Biochemist: What surface does this 65-residue minibinder cover on the regulatory protein RecX from Gammaproteobacteria?

Target: MNESGSTSSISAADVRRAAMDLLARREHAAGELRRKLNARFRDASELVEIGVQRLTQEGLQSDVRLAEAFVNSRIGKGHGPLKVRKELQQREVSPEIISCAIAHAHVEWTELAASVLEKRFGDAAQGGKAFDARERGRRSRFLQQRGFTFEQISEVL

Starting binder: MSKEAKKLYKKLKKLAKTMTIEKLDELKDKFPAALLRSGKVTAQEIIKVFMKLYRFVFRRLRRER

Structural biologist: A mostly helical patch. RecX offers nonpolar Met20, Leu23, Ala24 and Leu60 alongside charged Arg16, Arg17, Arg54 and Glu58, and the binder's second and third helices lie against them. All structures and outcomes here are computed, not measured. Each trial is compared with the parent, the best design so far.

Biochemist: The first trial is p.Leu36Phe, where the second helix rests on target Gly59. What happens?

Structural biologist: Predicted affinity is about the same, so the parent stays. The ring also rests on Gly59, apparently doing the leucine's job, though binder Asp29 loses its salt bridge to target Arg16.

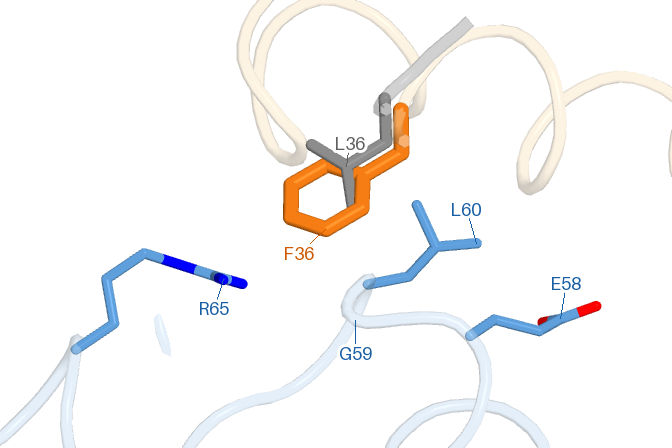
The p.Leu36Phe site, with the old side chain gray, the new one orange, and target Glu58, Gly59, Leu60 and Arg65 blue. Throughout, dashed lines are the polar contacts of just the one model drawn; the text counts only contacts that most of the models share.

Biochemist: What about p.Asp25Arg with p.Phe50Leu? The aspartate forms a salt bridge with target Arg17, and the phenylalanine grazes target Met20.

Structural biologist: The pair is expected to hurt. The leucine packs against Met20, but the arginine finds no lasting partner, and binder Lys28 and Asp29 lose polar bonds to target Arg16. Either substitution could be responsible.

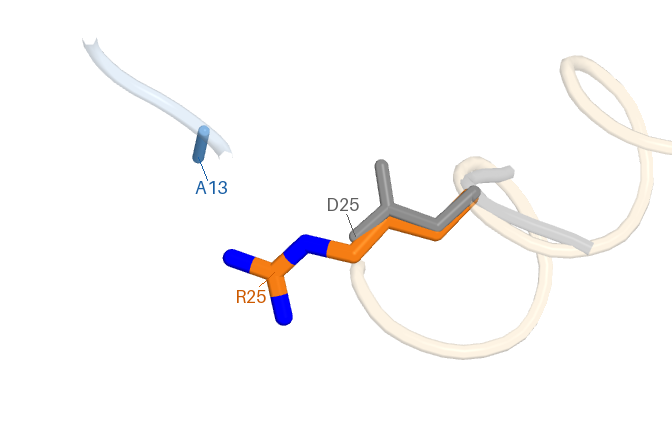
The p.Asp25Arg site with target Ala13, the old binder laid onto the new pose.

Biochemist: And p.Asp25Arg alone, replacing that partner of target Arg17?

Structural biologist: Computed binding goes down, so this substitution suffices for a loss. The salt bridge disappears, and binder Lys28 leaves target Arg16 and Met20. A positive charge probably suits these target arginines poorly.

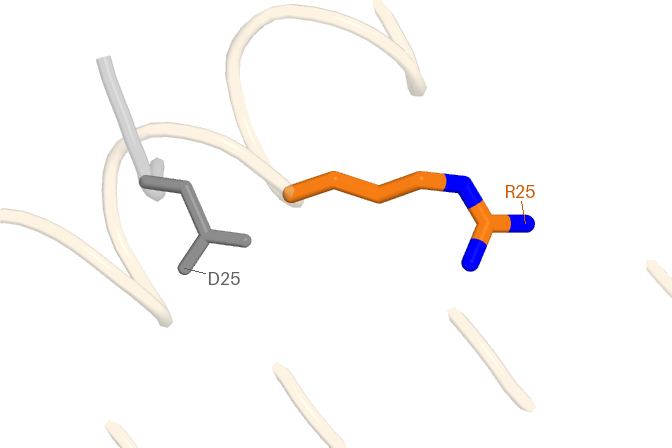
The p.Asp25Arg site, with the old binder laid onto the new pose.

Biochemist: Next come p.Asp25Glu and p.Pro32Ala, at second-helix positions touching target Arg17 and Leu60, respectively.

Structural biologist: That is a predicted gain, and both enter the new parent. The glutamate pairs with target Arg16, the alanine keeps the Leu60 contact, and binder Ile46 joins it there. Binder Lys28 gains a salt bridge to target Glu58, although Asp29 loses some polar bonds to the target. Longer acidic reach or a more regular helix without proline could explain it, but the effects are not separated.

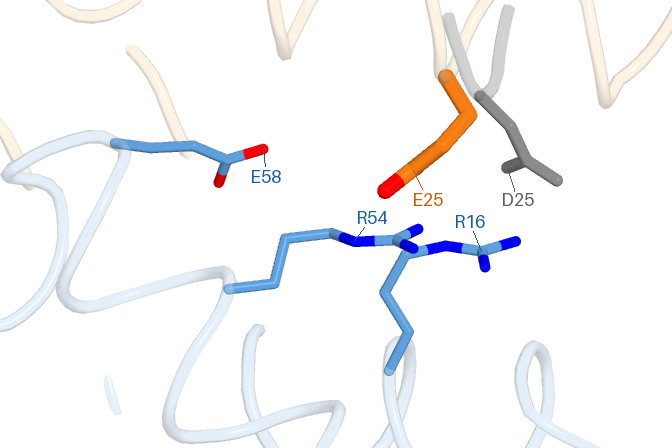
The p.Asp25Glu site with target Arg16, Arg54 and Glu58, the old binder laid onto the new pose.

Biochemist: How about p.Leu36Pro with p.Ala43Glu? The leucine touches target Gly59, and the alanine, on the third helix, touches target Leu60.

Structural biologist: The predicted effect is negative. The binder sits differently, and neither new residue holds a contact. Proline may disturb the helix, and glutamate may be too polar beside Leu60.

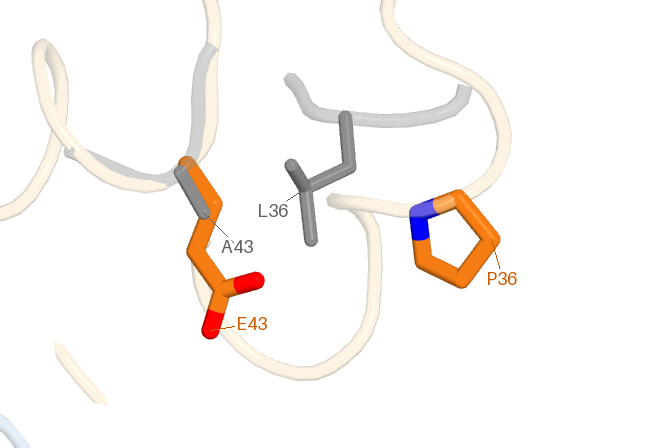
The p.Leu36Pro and p.Ala43Glu sites, with the old binder laid onto the new pose.

Biochemist: What does p.Ala43Val do at that contact with target Leu60?

Structural biologist: Predicted affinity decreases sharply. Valine touches target Leu60 and Arg65, but binder Ile46 leaves Leu60, and binder Gln44 shifts its hydrogen bond from target Ala24 to Leu23. The extra bulk probably unsettles neighbouring packing.

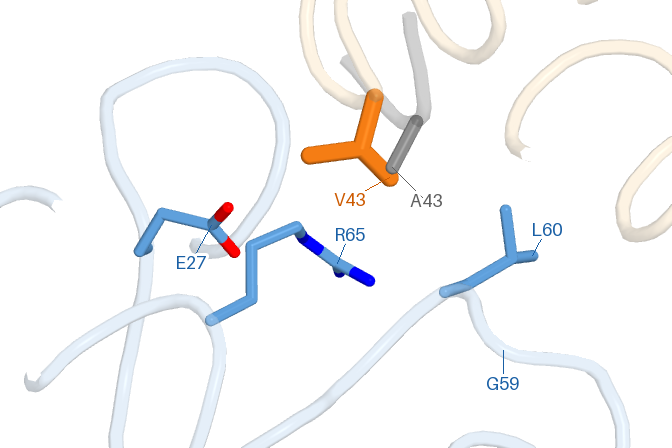
The p.Ala43Val site with target Glu27, Gly59, Leu60 and Arg65.

Biochemist: Now p.Ile21Met with p.Lys28Gln. The isoleucine skims target Arg16, while the lysine lies against target Met20 and Leu60 and pairs with Glu58.

Structural biologist: Computed binding holds level, and neither is kept. Methionine brushes target Arg17, and glutamine retains Met20. Target Arg16 trades binder Glu25 for Asp29 as its salt-bridge partner, so the changes may balance.

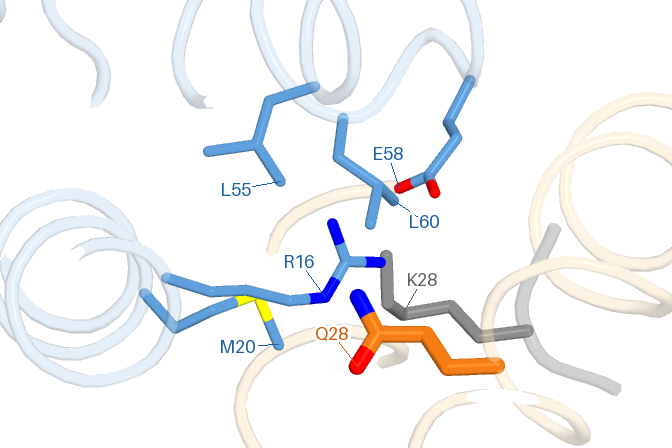
The p.Lys28Gln site with target Arg16, Met20, Glu58 and Leu60.

Biochemist: And p.Ala33Val, where the second helix only just reaches target Glu58?

Structural biologist: A large predicted loss, with no reliable placement of the binder. Valine branches near the backbone and favors helices less than alanine, so crowding or helix strain is plausible.

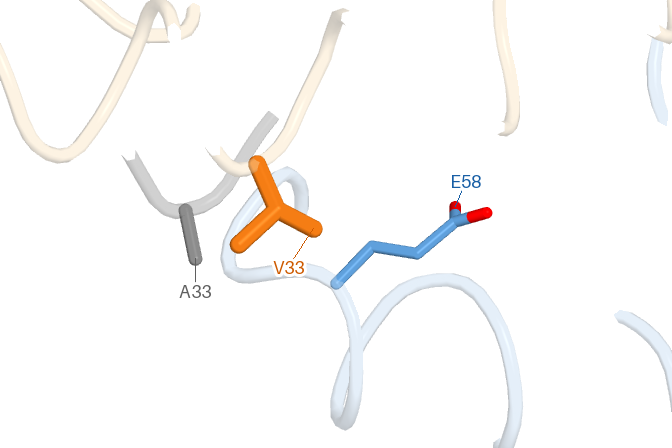
The p.Ala33Val site beside target Glu58.

Biochemist: What of p.Glu25Arg with p.Lys28His? The old residues form salt bridges with target Arg16 and Glu58, respectively.

Structural biologist: Together they are expected to hurt badly. The complex is too uncertain for reading contacts. Charge repulsion would fit the earlier arginine trials, but histidine may contribute.

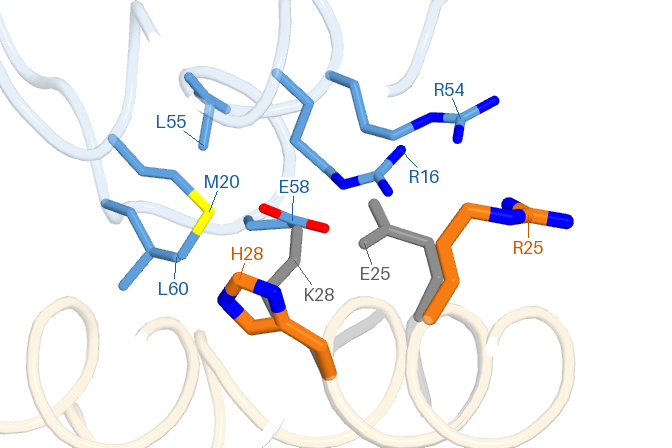
The p.Glu25Arg and p.Lys28His variant laid onto the parent's pose, with target Arg16, Met20, Arg54 and Glu58.

Biochemist: Then p.Lys28Leu with p.Lys48Tyr? The first lysine meets target Met20, Glu58 and Leu60, and the second meets target Ala24.

Structural biologist: Predicted affinity decreases. Leucine keeps only Met20, tyrosine makes no persistent contact, and binder Glu25 loses its bridge to target Arg16. Lost contacts at either site could account for it.

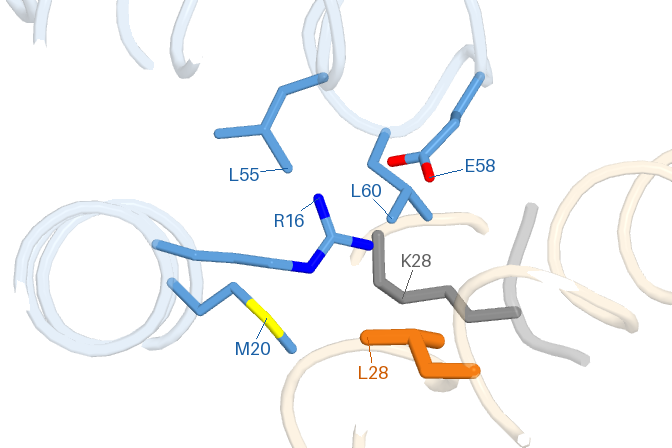
The p.Lys28Leu site with target Arg16, Met20, Glu58 and Leu60.

Biochemist: How does p.Leu36Tyr fare at the contact with target Gly59?

Structural biologist: Computed binding goes down steeply, and no trustworthy arrangement emerges. Since phenylalanine is tolerated, the added hydroxyl may lack room or a hydrogen-bond partner against this loop.

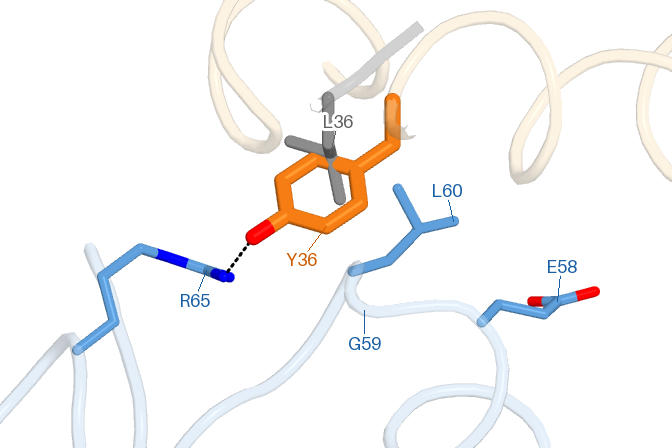
The p.Leu36Tyr site with target Glu58, Gly59, Leu60 and Arg65.

Biochemist: And p.Asp29Asn? That aspartate lies against target Arg54, near the like charge of target Glu58.

Structural biologist: The predicted effect is strongly negative, leaving the binder's position unresolved. Asparagine is similar in size but neutral, suggesting that attraction to the target's arginines outweighs repulsion from Glu58.

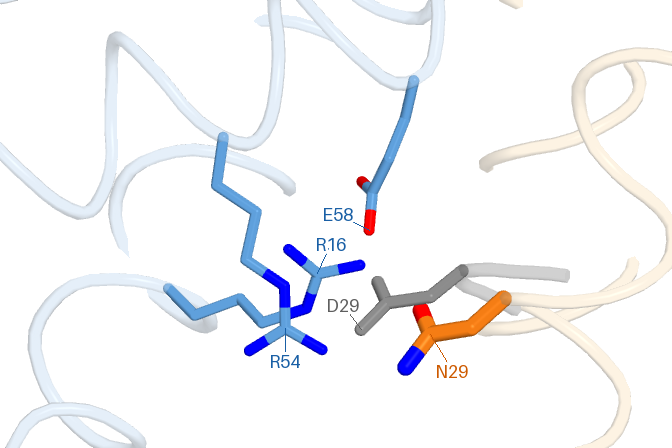
The p.Asp29Asn site with target Arg16, Arg54 and Glu58.

Biochemist: Next are p.Ala33Thr and p.Lys48Ser, where the alanine grazes target Glu58 and the lysine rests on target Ala24.

Structural biologist: The predicted loss is large, without a dependable model of the contacts. Threonine branches like valine and may cause the same trouble, though serine's share is unknown.

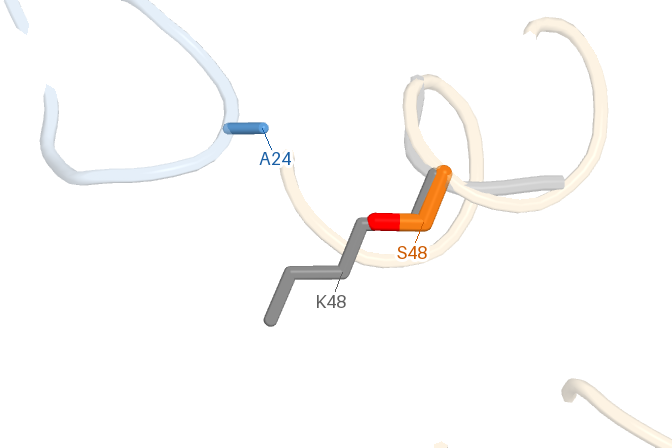
The p.Lys48Ser site beside target Ala24.

Biochemist: What about p.Glu25Leu with p.Leu36Gly, at the salt bridge to target Arg16 and the contact with target Gly59?

Structural biologist: Predicted affinity decreases greatly, and the binder cannot be placed with confidence. One substitution removes a charge, while the other removes a side chain and may loosen the helix. Both could matter.

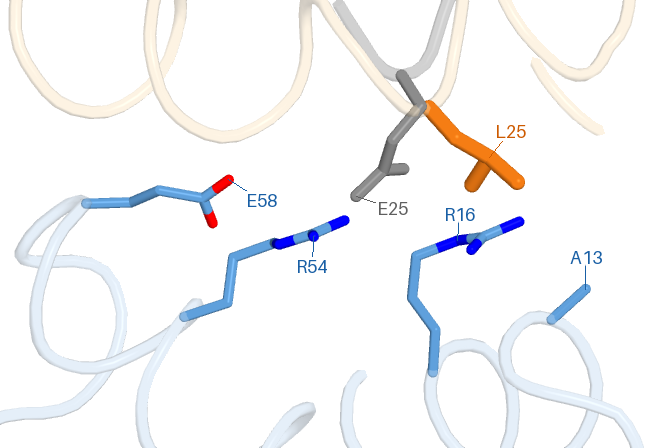
The p.Glu25Leu site laid onto the parent's pose, with target Ala13, Arg16, Arg54 and Glu58.

Biochemist: And p.Lys28Asn, replacing the lysine that touches target Met20 and Leu60 and pairs with Glu58?

Structural biologist: Computed binding goes up substantially, making this the parent. Asparagine hydrogen-bonds to target Arg16 and packs against it and Met20. Binder Glu25 switches its bridge to target Arg17, while binder Asp29, Ala33 and Phe50 gain contacts with target Arg54, Glu58 and Met20, respectively. A short neutral amide probably suits Arg16 better than a positive lysine. Geometry seems important too, since neither glutamine nor leucine makes that hydrogen bond in its paired trial.

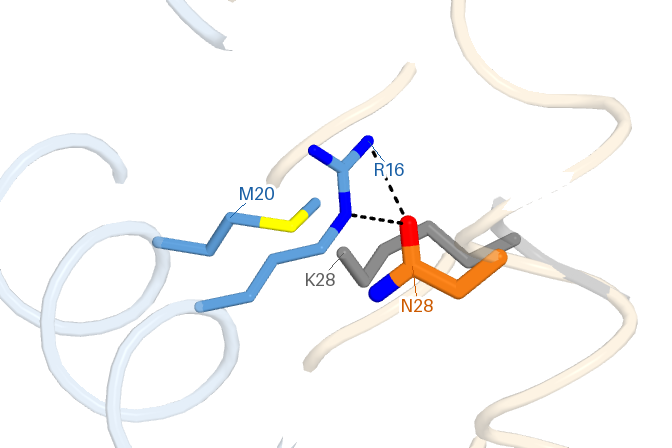
The p.Lys28Asn site with target Arg16 and Met20, the old binder laid onto the new pose.

Biochemist: What does p.Ala33Gly do, now that the alanine sits against target Glu58?

Structural biologist: The predicted effect is neutral, so alanine stays. Glycine scarcely reaches Glu58, suggesting that smallness matters more here than the contact itself.

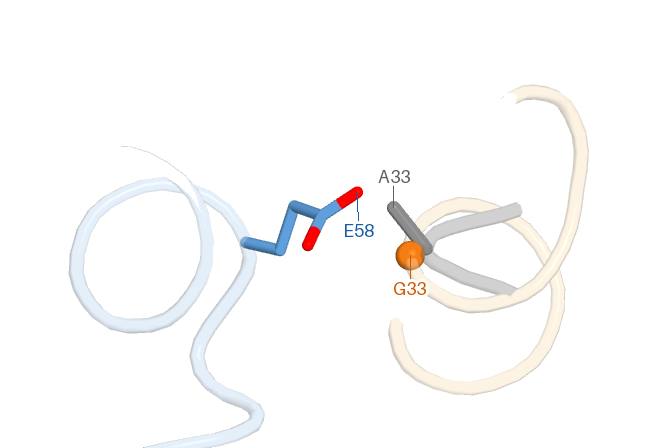
The p.Ala33Gly site beside target Glu58.

Biochemist: How about p.Tyr54Leu, where the third helix lies against target Arg17?

Structural biologist: It is expected to hurt considerably. Leucine still touches Arg17, but binder Phe58 no longer does, and binder Glu25 and Asn28 lose packing with target Ala13 and Arg16. The broad aromatic ring may support the arginine and nearby contacts better.

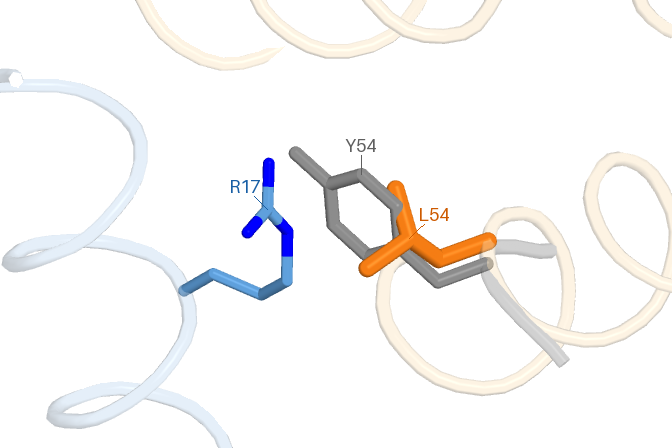
The p.Tyr54Leu site beside target Arg17.

Biochemist: And p.Ile21Met with p.Arg37Lys? Neither old residue consistently touches the target in this parent.

Structural biologist: Predicted affinity is essentially unchanged, and the parent stands. Neither replacement engages the target, which probably explains it, although binder Phe58 loses contact with target Arg17.

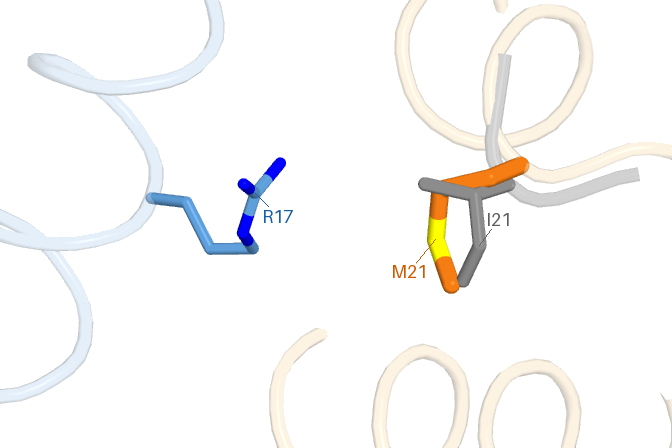
The p.Ile21Met site with target Arg17.

Biochemist: What about p.Ala33Gly with p.Gln44Arg? The alanine touches target Glu58, and the glutamine hydrogen-bonds to the backbone of target Ala24.

Structural biologist: Computed binding stays about level, so neither is carried forward. Glycine brushes Glu58, while arginine bonds to the backbones of target Ala24 and Arg25 and touches target Glu27. The contacts do not explain why these additions bring no predicted gain.

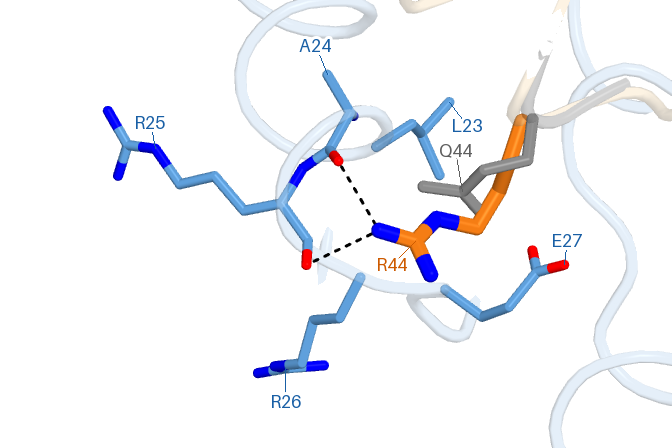
The p.Gln44Arg site with target Leu23, Ala24, Arg25, Arg26 and Glu27.

Biochemist: Which design is best overall?

Structural biologist: The one carrying p.Asp25Glu, p.Lys28Asn and p.Pro32Ala, with a confidently modelled interface and a large predicted gain over the start.

Final binder: MSKEAKKLYKKLKKLAKTMTIEKLEELNDKFAAALLRSGKVTAQEIIKVFMKLYRFVFRRLRRER

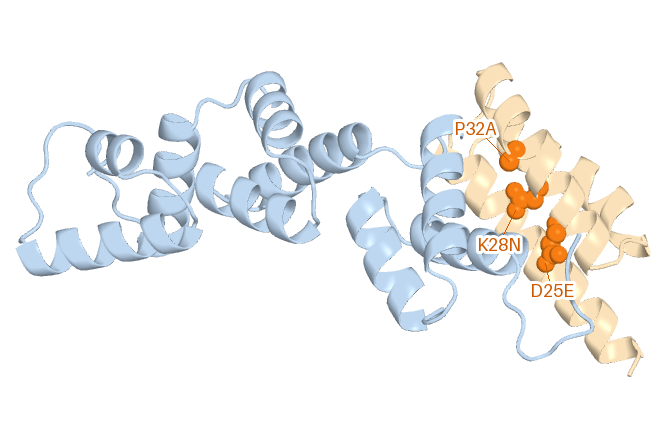
The whole final complex, with the target pale blue, the binder pale orange, and side chains that differ from the start as orange spheres.

Biochemist: So what does this target want from a binder?

Structural biologist: The predictions favor acids at binder positions 25 and 29, facing the target's arginines, and asparagine at 28 to hydrogen-bond with target Arg16. They favor tyrosine over leucine at 54, against target Arg17, along with alanine at 43, alanine or glycine at 33, and leucine or phenylalanine at 36. Alanine at 32 accompanies a predicted gain but is never tested alone.

Binder Ile46, Ile47, Phe50 and Met51 cover the nonpolar patch around target Met20 and Leu60, though no trial isolates their contributions. Binder positions 21, 37 and 44 appear to tolerate the substitutions tried.

In the binder, the predictions argue against a positive charge at 25, neutralizing 29, valine at 33 or 43, and tyrosine at 36. Proline or glycine at 36 and replacements of Lys48 are also suspect, but that evidence comes only from paired substitutions.